# Reworking a nanobody surface against an FeoC-type domain

The target is the transcriptional regulator HTH-type FeoC domain-containing protein from unclassified Desulfobulbaceae; the sequence shown may be one domain of it.

Target sequence: MCRSDNIQHVLKILAKNAVDSIRPDLMESVDIADKLNISLAETKQLLWGMRGMGIIECSMEVDYSLITQQGFKQMSC

Starting nanobody, the first lead: EVQLVESGGGLVQAGGSLRLSCVASGIDIDDIMIAWYRQPPGNERDWVATIGRRSPYPADSVKGRFTVSRDNAKNTLYLQMNSLEPEDTATYYCWDLDTDIWGQGTLVTVSS

Computed backbone of the complex, before any changes:
Amino acid sequence: MCRSDNIQHVLKILAKNAVDSIRPDLMESVDIADKLNISLAETKQLLWGMRGMGIIECSMEVDYSLITQQGFKQMSC
Amino acid sequence: EVQLVESGGGLVQAGGSLRLSCVASGIDIDDIMIAWYRQPPGNERDWVATIGRRSPYPADSVKGRFTVSRDNAKNTLYLQMNSLEPEDTATYYCWDLDTDIWGQGTLVTVSS
């Protein structure tokens, strides 16, 4: 069963950051919000839910996120 | 039209090695994110490794045994599988994450 468009979009964003960047594979929530075209508050609520699913890890105030092994596993919807 | 075609599967003894190929057409493999997945008989699809423009990112279960590389001149992604175990038996697929296109798969059977 496929995930919602926003969850799948975040997974793609974080996966590309992890495999395309020389810099740390953490990504800021403001950048994720811009790519999703939703508010920062909505973005952080989404990311917190995804952290609860184990498909991403987040910093304490949900300012930075990264994809987990489980996140890569579950991208293949 | 984007196509991915896997090859190189076969029967191999435990402890052996095998190299799979994923040949892309309709896209430039240098510009995309591609992943290897596998589906063991009777089980769900499992992630193996993802490669982008930087280093590959392998699943913990294959780290140190499997290596992903690419040959941009041949528009081909490779999966080098070493120290194969019977639990590595599966149909192996490559997947382009951006286009959501899958190959047809190549069967790897590892006997004990």

Every structure and every binding outcome below comes from computation; none was measured in the laboratory.

## T50I/D98P

By the model's reckoning, the T50I/D98P candidate is a weaker binder than the current lead, which is still the starting design. T50, in CDR2, rests against the target's F72, while D98, in CDR3, forms a salt bridge with the target's K16. Proline carries no charge, so P98 cannot keep that bridge, which may be part of the loss. The candidate has no reliable modelled pose, so its contacts cannot settle the matter, and the two mutations cannot be separated. The lead stays.

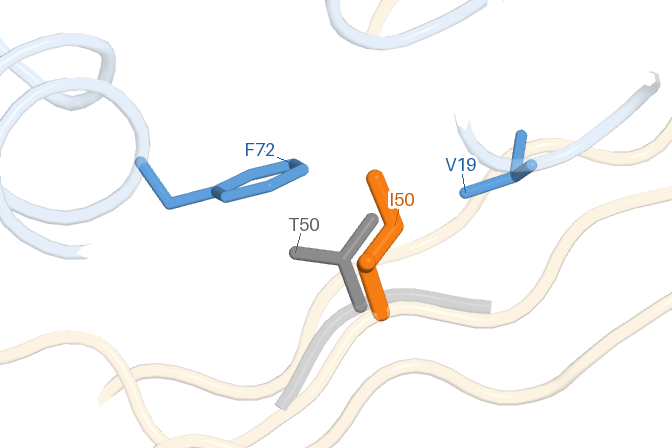
Close-up of T50I near target residues V19 and F72, with the old side chain in gray, the new one in orange and the target's residues in blue. Only one of the repeated predictions is pictured each time, with dashes for its possible hydrogen bonds; a bond that most other predictions lack is treated as absent in the text.

## T50W

The T50W candidate is predicted to lose affinity for the target. This mutation is alone, so the forecast belongs to position 50 itself. The lead's T50 is a small side chain touching the target's F72. Tryptophan is aromatic, like F72, but far bulkier than threonine, and its size may be hard to accommodate here. That is only an inference, because the model again offers no dependable pose. The starting design remains the lead.

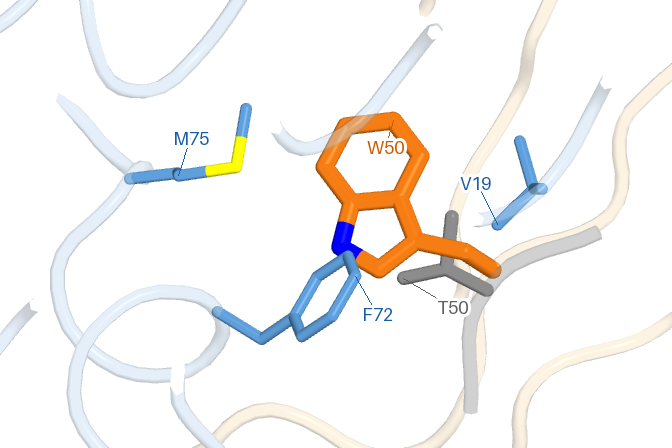
Close-up of T50W near target residues V19, F72 and M75.

## T50L/Y57R

In this binder, T50L/Y57R is predicted to boost binding. Both mutations are in CDR2. L50 leaves the target's F72 and settles against its A15 and V19, where a greasy side chain is in like company. Y57 had touched the target's A18 and F72; R57 keeps F72 and adds a salt bridge with D25, a plausible gain from opposite charges. Around them, the binder's D46 loses its salt bridge with the target's K73, though Y37 and E44 now lean on that lysine. M33 exchanges A15 for D20, and W47 lets go of K73. Credit cannot be divided between the two mutations. This candidate becomes the current lead.

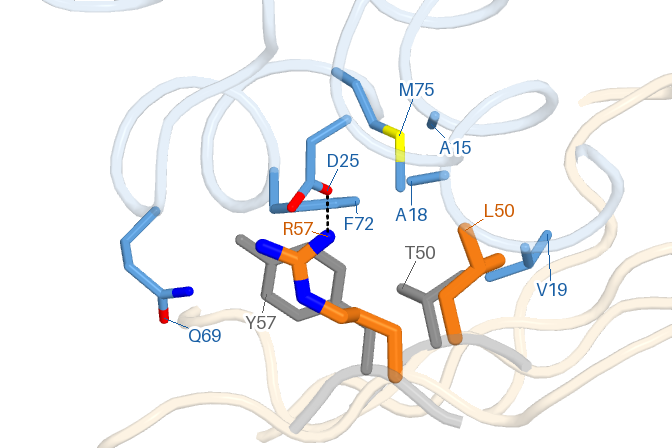
Close-up of T50L and Y57R near target residues A15, A18, V19, D25, Q69, F72 and M75.

## R57S/D98T

The R57S/D98T candidate should bind the target far less tightly than the current lead, according to the prediction. In the lead, R57 pairs with the target's D25 and covers F72, and D98 pairs with K16. Serine and threonine are both uncharged, so neither can replace the salt bridge it displaces. Losing two charge pairs at once is a reasonable explanation, but there is no trustworthy pose to confirm it, nor any way to tell which loss matters more. The lead is unchanged.

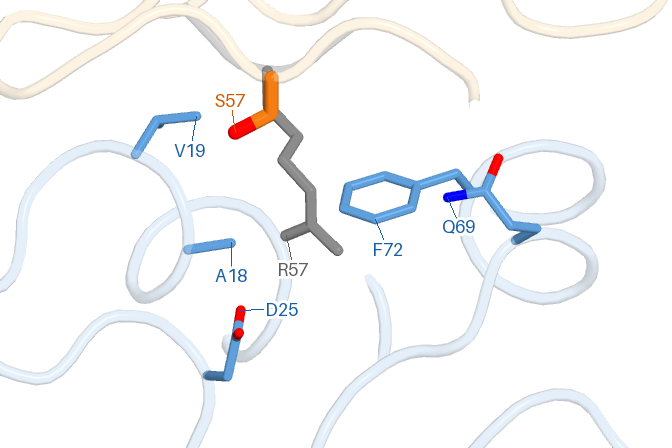
Close-up of R57S, laid onto the earlier design's pose, near target residues A18, V19, D25, Q69 and F72.

## R57D/W95F

It is through R57D/W95F that the binder is modified here, and its predicted affinity for the target falls sharply. D57 has no lasting contact with the target; as an acid, it is poorly suited to the neighborhood of the target's D25. In CDR3, W95 lies against the target's K12, M75 and S76, whereas the smaller F95 only grazes M75 and S76. Elsewhere, R53 loses both its backbone hydrogen bond and its salt bridge to the target's D20. D46 regains its bridge to K73 and L50 reaches F72, evidently without making up the difference. The lead stays, and the blame remains shared.

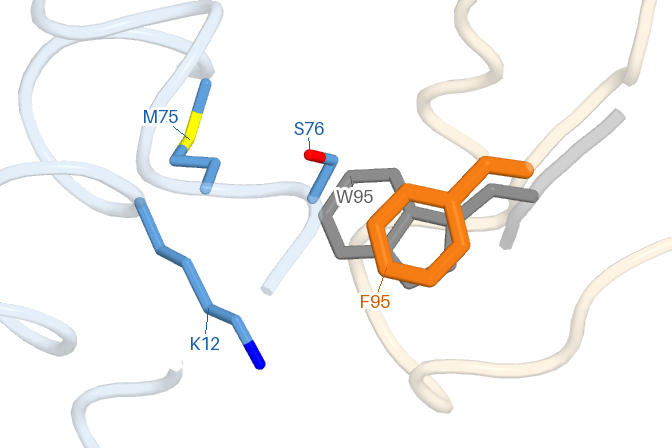
Close-up of W95F near target residues K12, M75 and S76.

## R54Y/D100N

Entry for the R54Y/D100N candidate. Predicted verdict: impaired binder. In the lead, R54 in CDR2 joins the target's V19 backbone to backbone and lies against D20 and S21. Y54 makes only glancing contact with V19 and D20. In CDR3, D100 forms a salt bridge with the target's K12; N100 has no charge to offer and merely brushes S76. The lost charge pair probably contributes, but the weakened contact at position 54 may do so as well. The lead is not replaced.

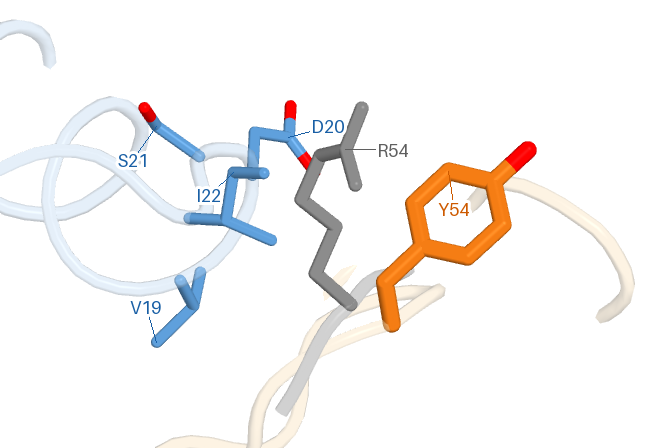
Close-up of R54Y near target residues V19, D20, S21 and I22.

## S55R

By the model's reckoning, the S55R candidate is a stronger binder than the current lead. S55, in CDR2, meets the target only through a backbone-to-backbone hydrogen bond with V19. R55 keeps that bond, and its side chain adds hydrogen bonds to the backbone of the target's A18 and S21 while lying against V19 and P24. The long, polar arginine likely helps by reaching partners that serine did not. As this mutation is alone, the predicted gain is its own. The candidate becomes the current lead.

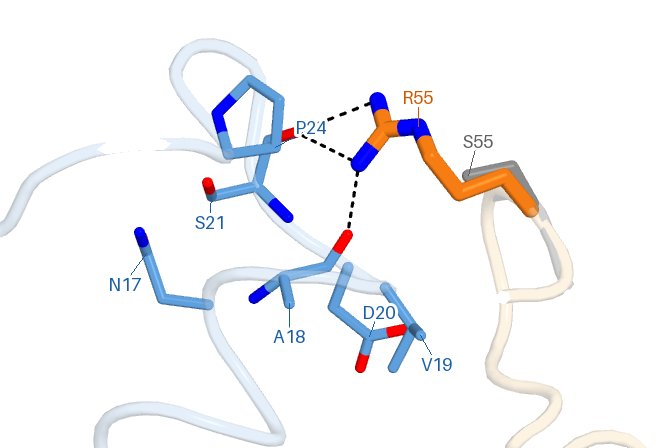
Close-up of S55R near target residues N17, A18, V19, D20, S21 and P24.

## R53I

The R53I candidate is predicted to keep roughly the affinity of the current lead. R53, in CDR2, touches the target's D20, holds it with a backbone hydrogen bond and forms a salt bridge with it. I53 still rests against D20, but both the bond and the bridge are gone, and M33 in CDR1 loses its contact with V19. On contacts alone one would expect a penalty, and they do not explain why none is forecast. The lead keeps R53.

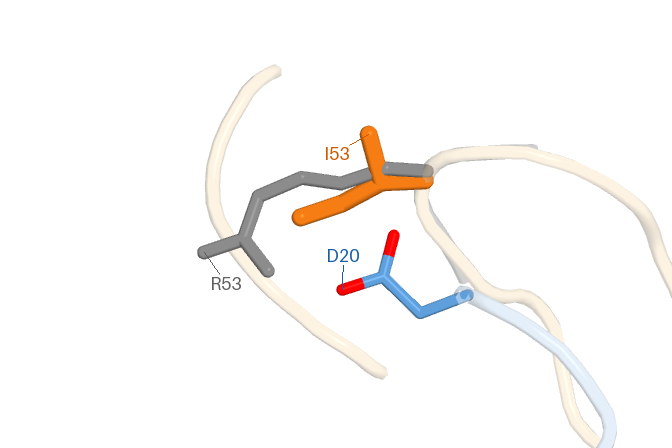
Close-up of R53I near target residue D20.

## R57A/L97Y

In this binder, R57A/L97Y is predicted to reduce binding severely. A57 still touches the target's F72, as R57 did, but without the positive charge that suits nearby D25. In CDR3, Y97 keeps L97's backbone hydrogen bond to the target's K12 and adds one from its side chain to the backbone of K12; it also trades contact with K16 for M75. Meanwhile D98 loses its salt bridge with K16, and M33 leaves D20. New contacts from W47 to K73 and from L50 to F72 and M75 do not rescue the forecast. The lost charge pairing is a likely factor, though neither mutation can be singled out. The lead stays.

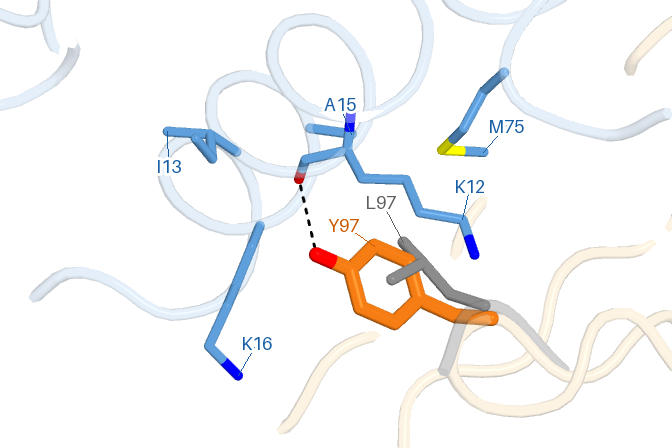
Close-up of L97Y near target residues K12, I13, A15, K16 and M75.

## G52T

The G52T candidate should bind the target far less tightly than the current lead, the model predicts. G52, in CDR2, has only a slight brush with the target's V19 and D20, so few direct contacts are at stake. Glycine has no side chain, however, and threonine brings one into a close-set spot. Crowding is a sensible inference, but no reliable pose exists to show it. The mutation is alone, so the predicted drop is attached to position 52. The lead is unchanged.

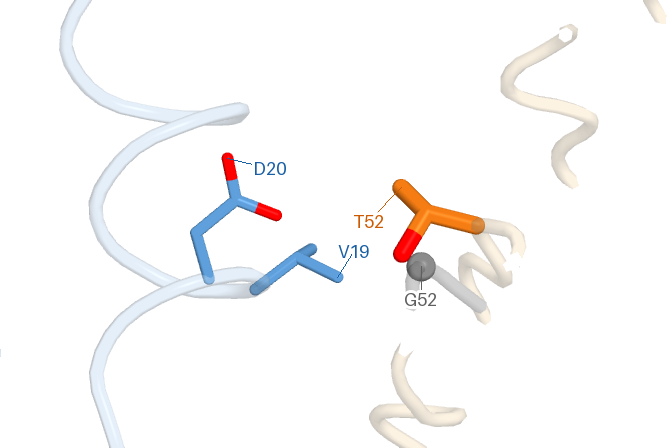
Close-up of G52T near target residues V19 and D20.

## L50I

It is through L50I that the binder is modified this time, and its predicted affinity for the target holds about steady. L50 sits against the target's A15 and V19; I50 turns to F72 instead, while L97 gains contact with M75. Leucine and isoleucine are equally large and similarly greasy, so the swap may simply exchange one nonpolar contact for another. The lead keeps L50.

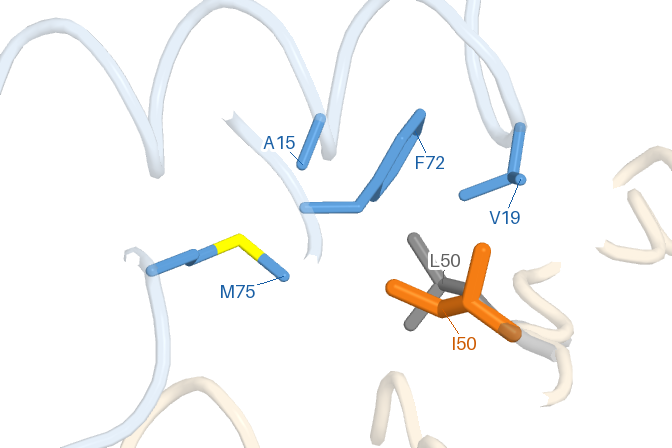
Close-up of L50I near target residues A15, V19, F72 and M75.

## M33D/R54L

Entry for the M33D/R54L candidate. Predicted verdict: improved binder. In CDR1, M33 lies against the target's K16, V19 and D20. D33 instead forms a salt bridge with K16, although it also sits near the like charge of D20. In CDR2, L54 keeps R54's backbone pairing with V19 and its contact with D20 and S21, but gives up the side-chain hydrogen bond to the backbone of D20. W47 also lets go of Q69. The new charge pair at position 33 may drive the gain, but the mutations were not tested apart. This candidate becomes the current lead.

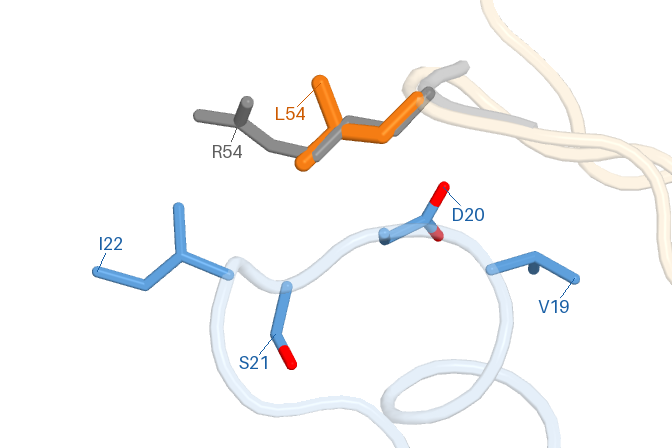
Close-up of R54L near target residues V19, D20, S21 and I22.

## L50H/D98G

By the model's reckoning, the L50H/D98G candidate is a much weaker binder than the current lead. L50 touches the target's A15, V19 and M75, a largely nonpolar set to which the more polar histidine is less suited. D98 holds the target's K16 through a salt bridge that glycine cannot make. Either change could hurt, and without a dependable pose their shares stay unknown. The lead stays.

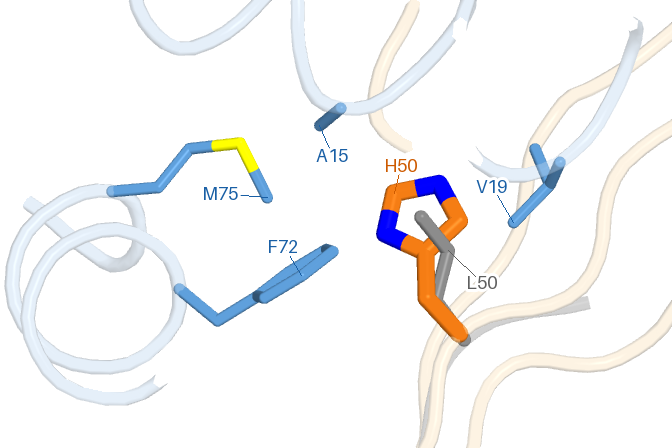
Close-up of L50H near target residues A15, V19, F72 and M75.

## D33G/G52L

The D33G/G52L candidate is predicted to lose a great deal of affinity for the target. G33 has no steady contact, so the salt bridge between D33 and the target's K16 disappears. L52 does gain contact with K16, V19 and D20. Yet R53 loses its backbone hydrogen bond to D20, and L54 loses both its backbone pairing with V19 and its contact with D20. A bulky side chain at position 52 may disturb its neighbors, though the missing charge at position 33 could matter too. The lead is unchanged.

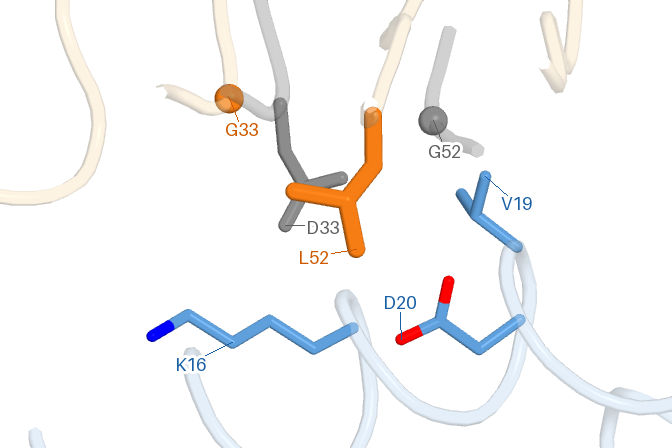
Close-up of D33G and G52L near target residues K16, V19 and D20.

## L54I/R57G

In this binder, L54I/R57G is predicted to reduce binding greatly. I54 keeps the backbone pairing with the target's V19 and the contact with D20, losing only S21. G57 loses far more: the salt bridge with D25 and the cover over F72 give way to a faint touch on V19. Since glycine has no side chain, the change at position 57 looks the likelier cause, but the pair does not prove it. New contacts from W47 to Q69 and from R55 to the backbone of I22 do not offset the forecast. The lead stays.

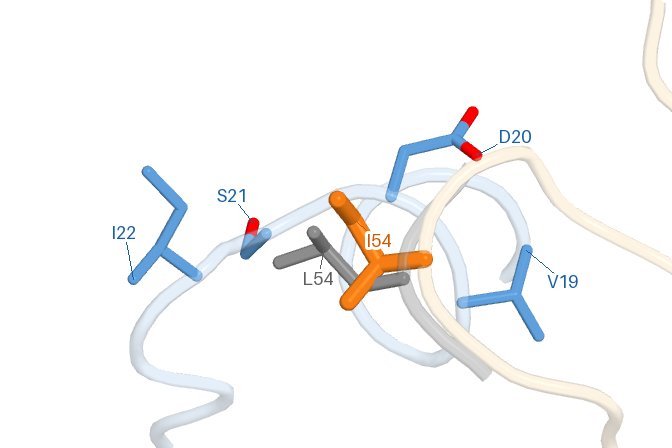
Close-up of L54I near target residues V19, D20, S21 and I22.

## D33G/L97D

The D33G/L97D candidate should, by prediction, bind the target far less tightly than the current lead. G33 only skims the target's K16, having lost the salt bridge made by D33. D97 forms its own bridge with K16 and keeps the backbone hydrogen bond to K12, but the contact L97 made along K12 and K16 is gone. The charge pair has in effect moved rather than multiplied, at the cost of a nonpolar side chain. That may explain the drop, with the two mutations still entangled. The lead is not replaced.

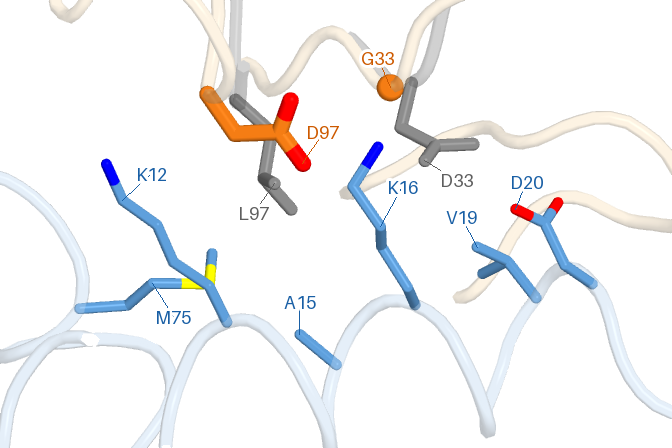
Close-up of D33G and L97D near target residues K12, A15, K16, V19, D20 and M75.

## The final lead

The last lead standing is the M33D/R54L candidate, which also carries T50L, Y57R and S55R. It is predicted to bind far better than the starting design, and its modelled interface is a confident one.

Final sequence: EVQLVESGGGLVQAGGSLRLSCVASGIDIDDIDIAWYRQPPGNERDWVALIGRLRPRPADSVKGRFTVSRDNAKNTLYLQMNSLEPEDTATYYCWDLDTDIWGQGTLVTVSS

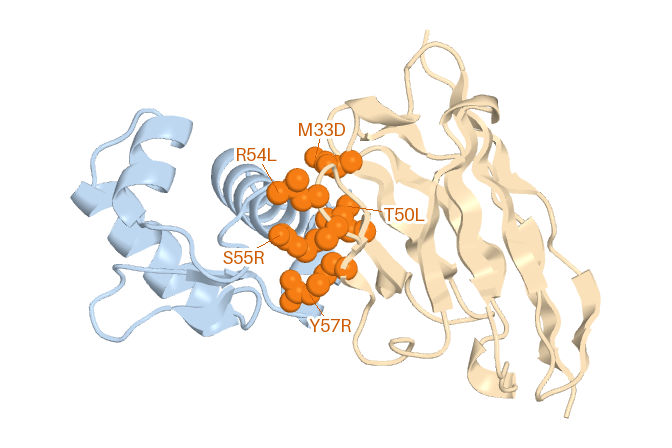
The whole final complex, with the target in pale blue, the binder in pale orange and the side chains that differ from the start as orange spheres.

## What this target wants from a binder

The predictions favor a binder that answers the target's charges while keeping a greasy center. Acids at positions 33 and 98 face K16, and D100 faces K12. Arginine at 57 faces D25, and every replacement tried there (serine, aspartate, alanine, glycine) came with a large predicted loss, though always beside a second mutation. The cases for D33, D98 and D100 also rest on paired mutations.

Position 50 favors leucine, with isoleucine about equal in the later lead; tryptophan looks too large, and histidine fared badly in a pair. L97 and W95 supply nonpolar and aromatic surface near K12 and M75, and their replacements fared badly, again only in pairs. Position 54 accepts leucine in the final lead, where its backbone pairing with V19 persists.

The clearest single-mutation lessons are to place arginine at 55, where it reaches the backbone of A18 and S21, and to avoid threonine at 52, where glycine is favored. R53 appears replaceable by isoleucine. Framework contacts such as E44 with K73 and D60 with Q69 belong to the modelled interface, but their side chains were never varied, so their importance remains open.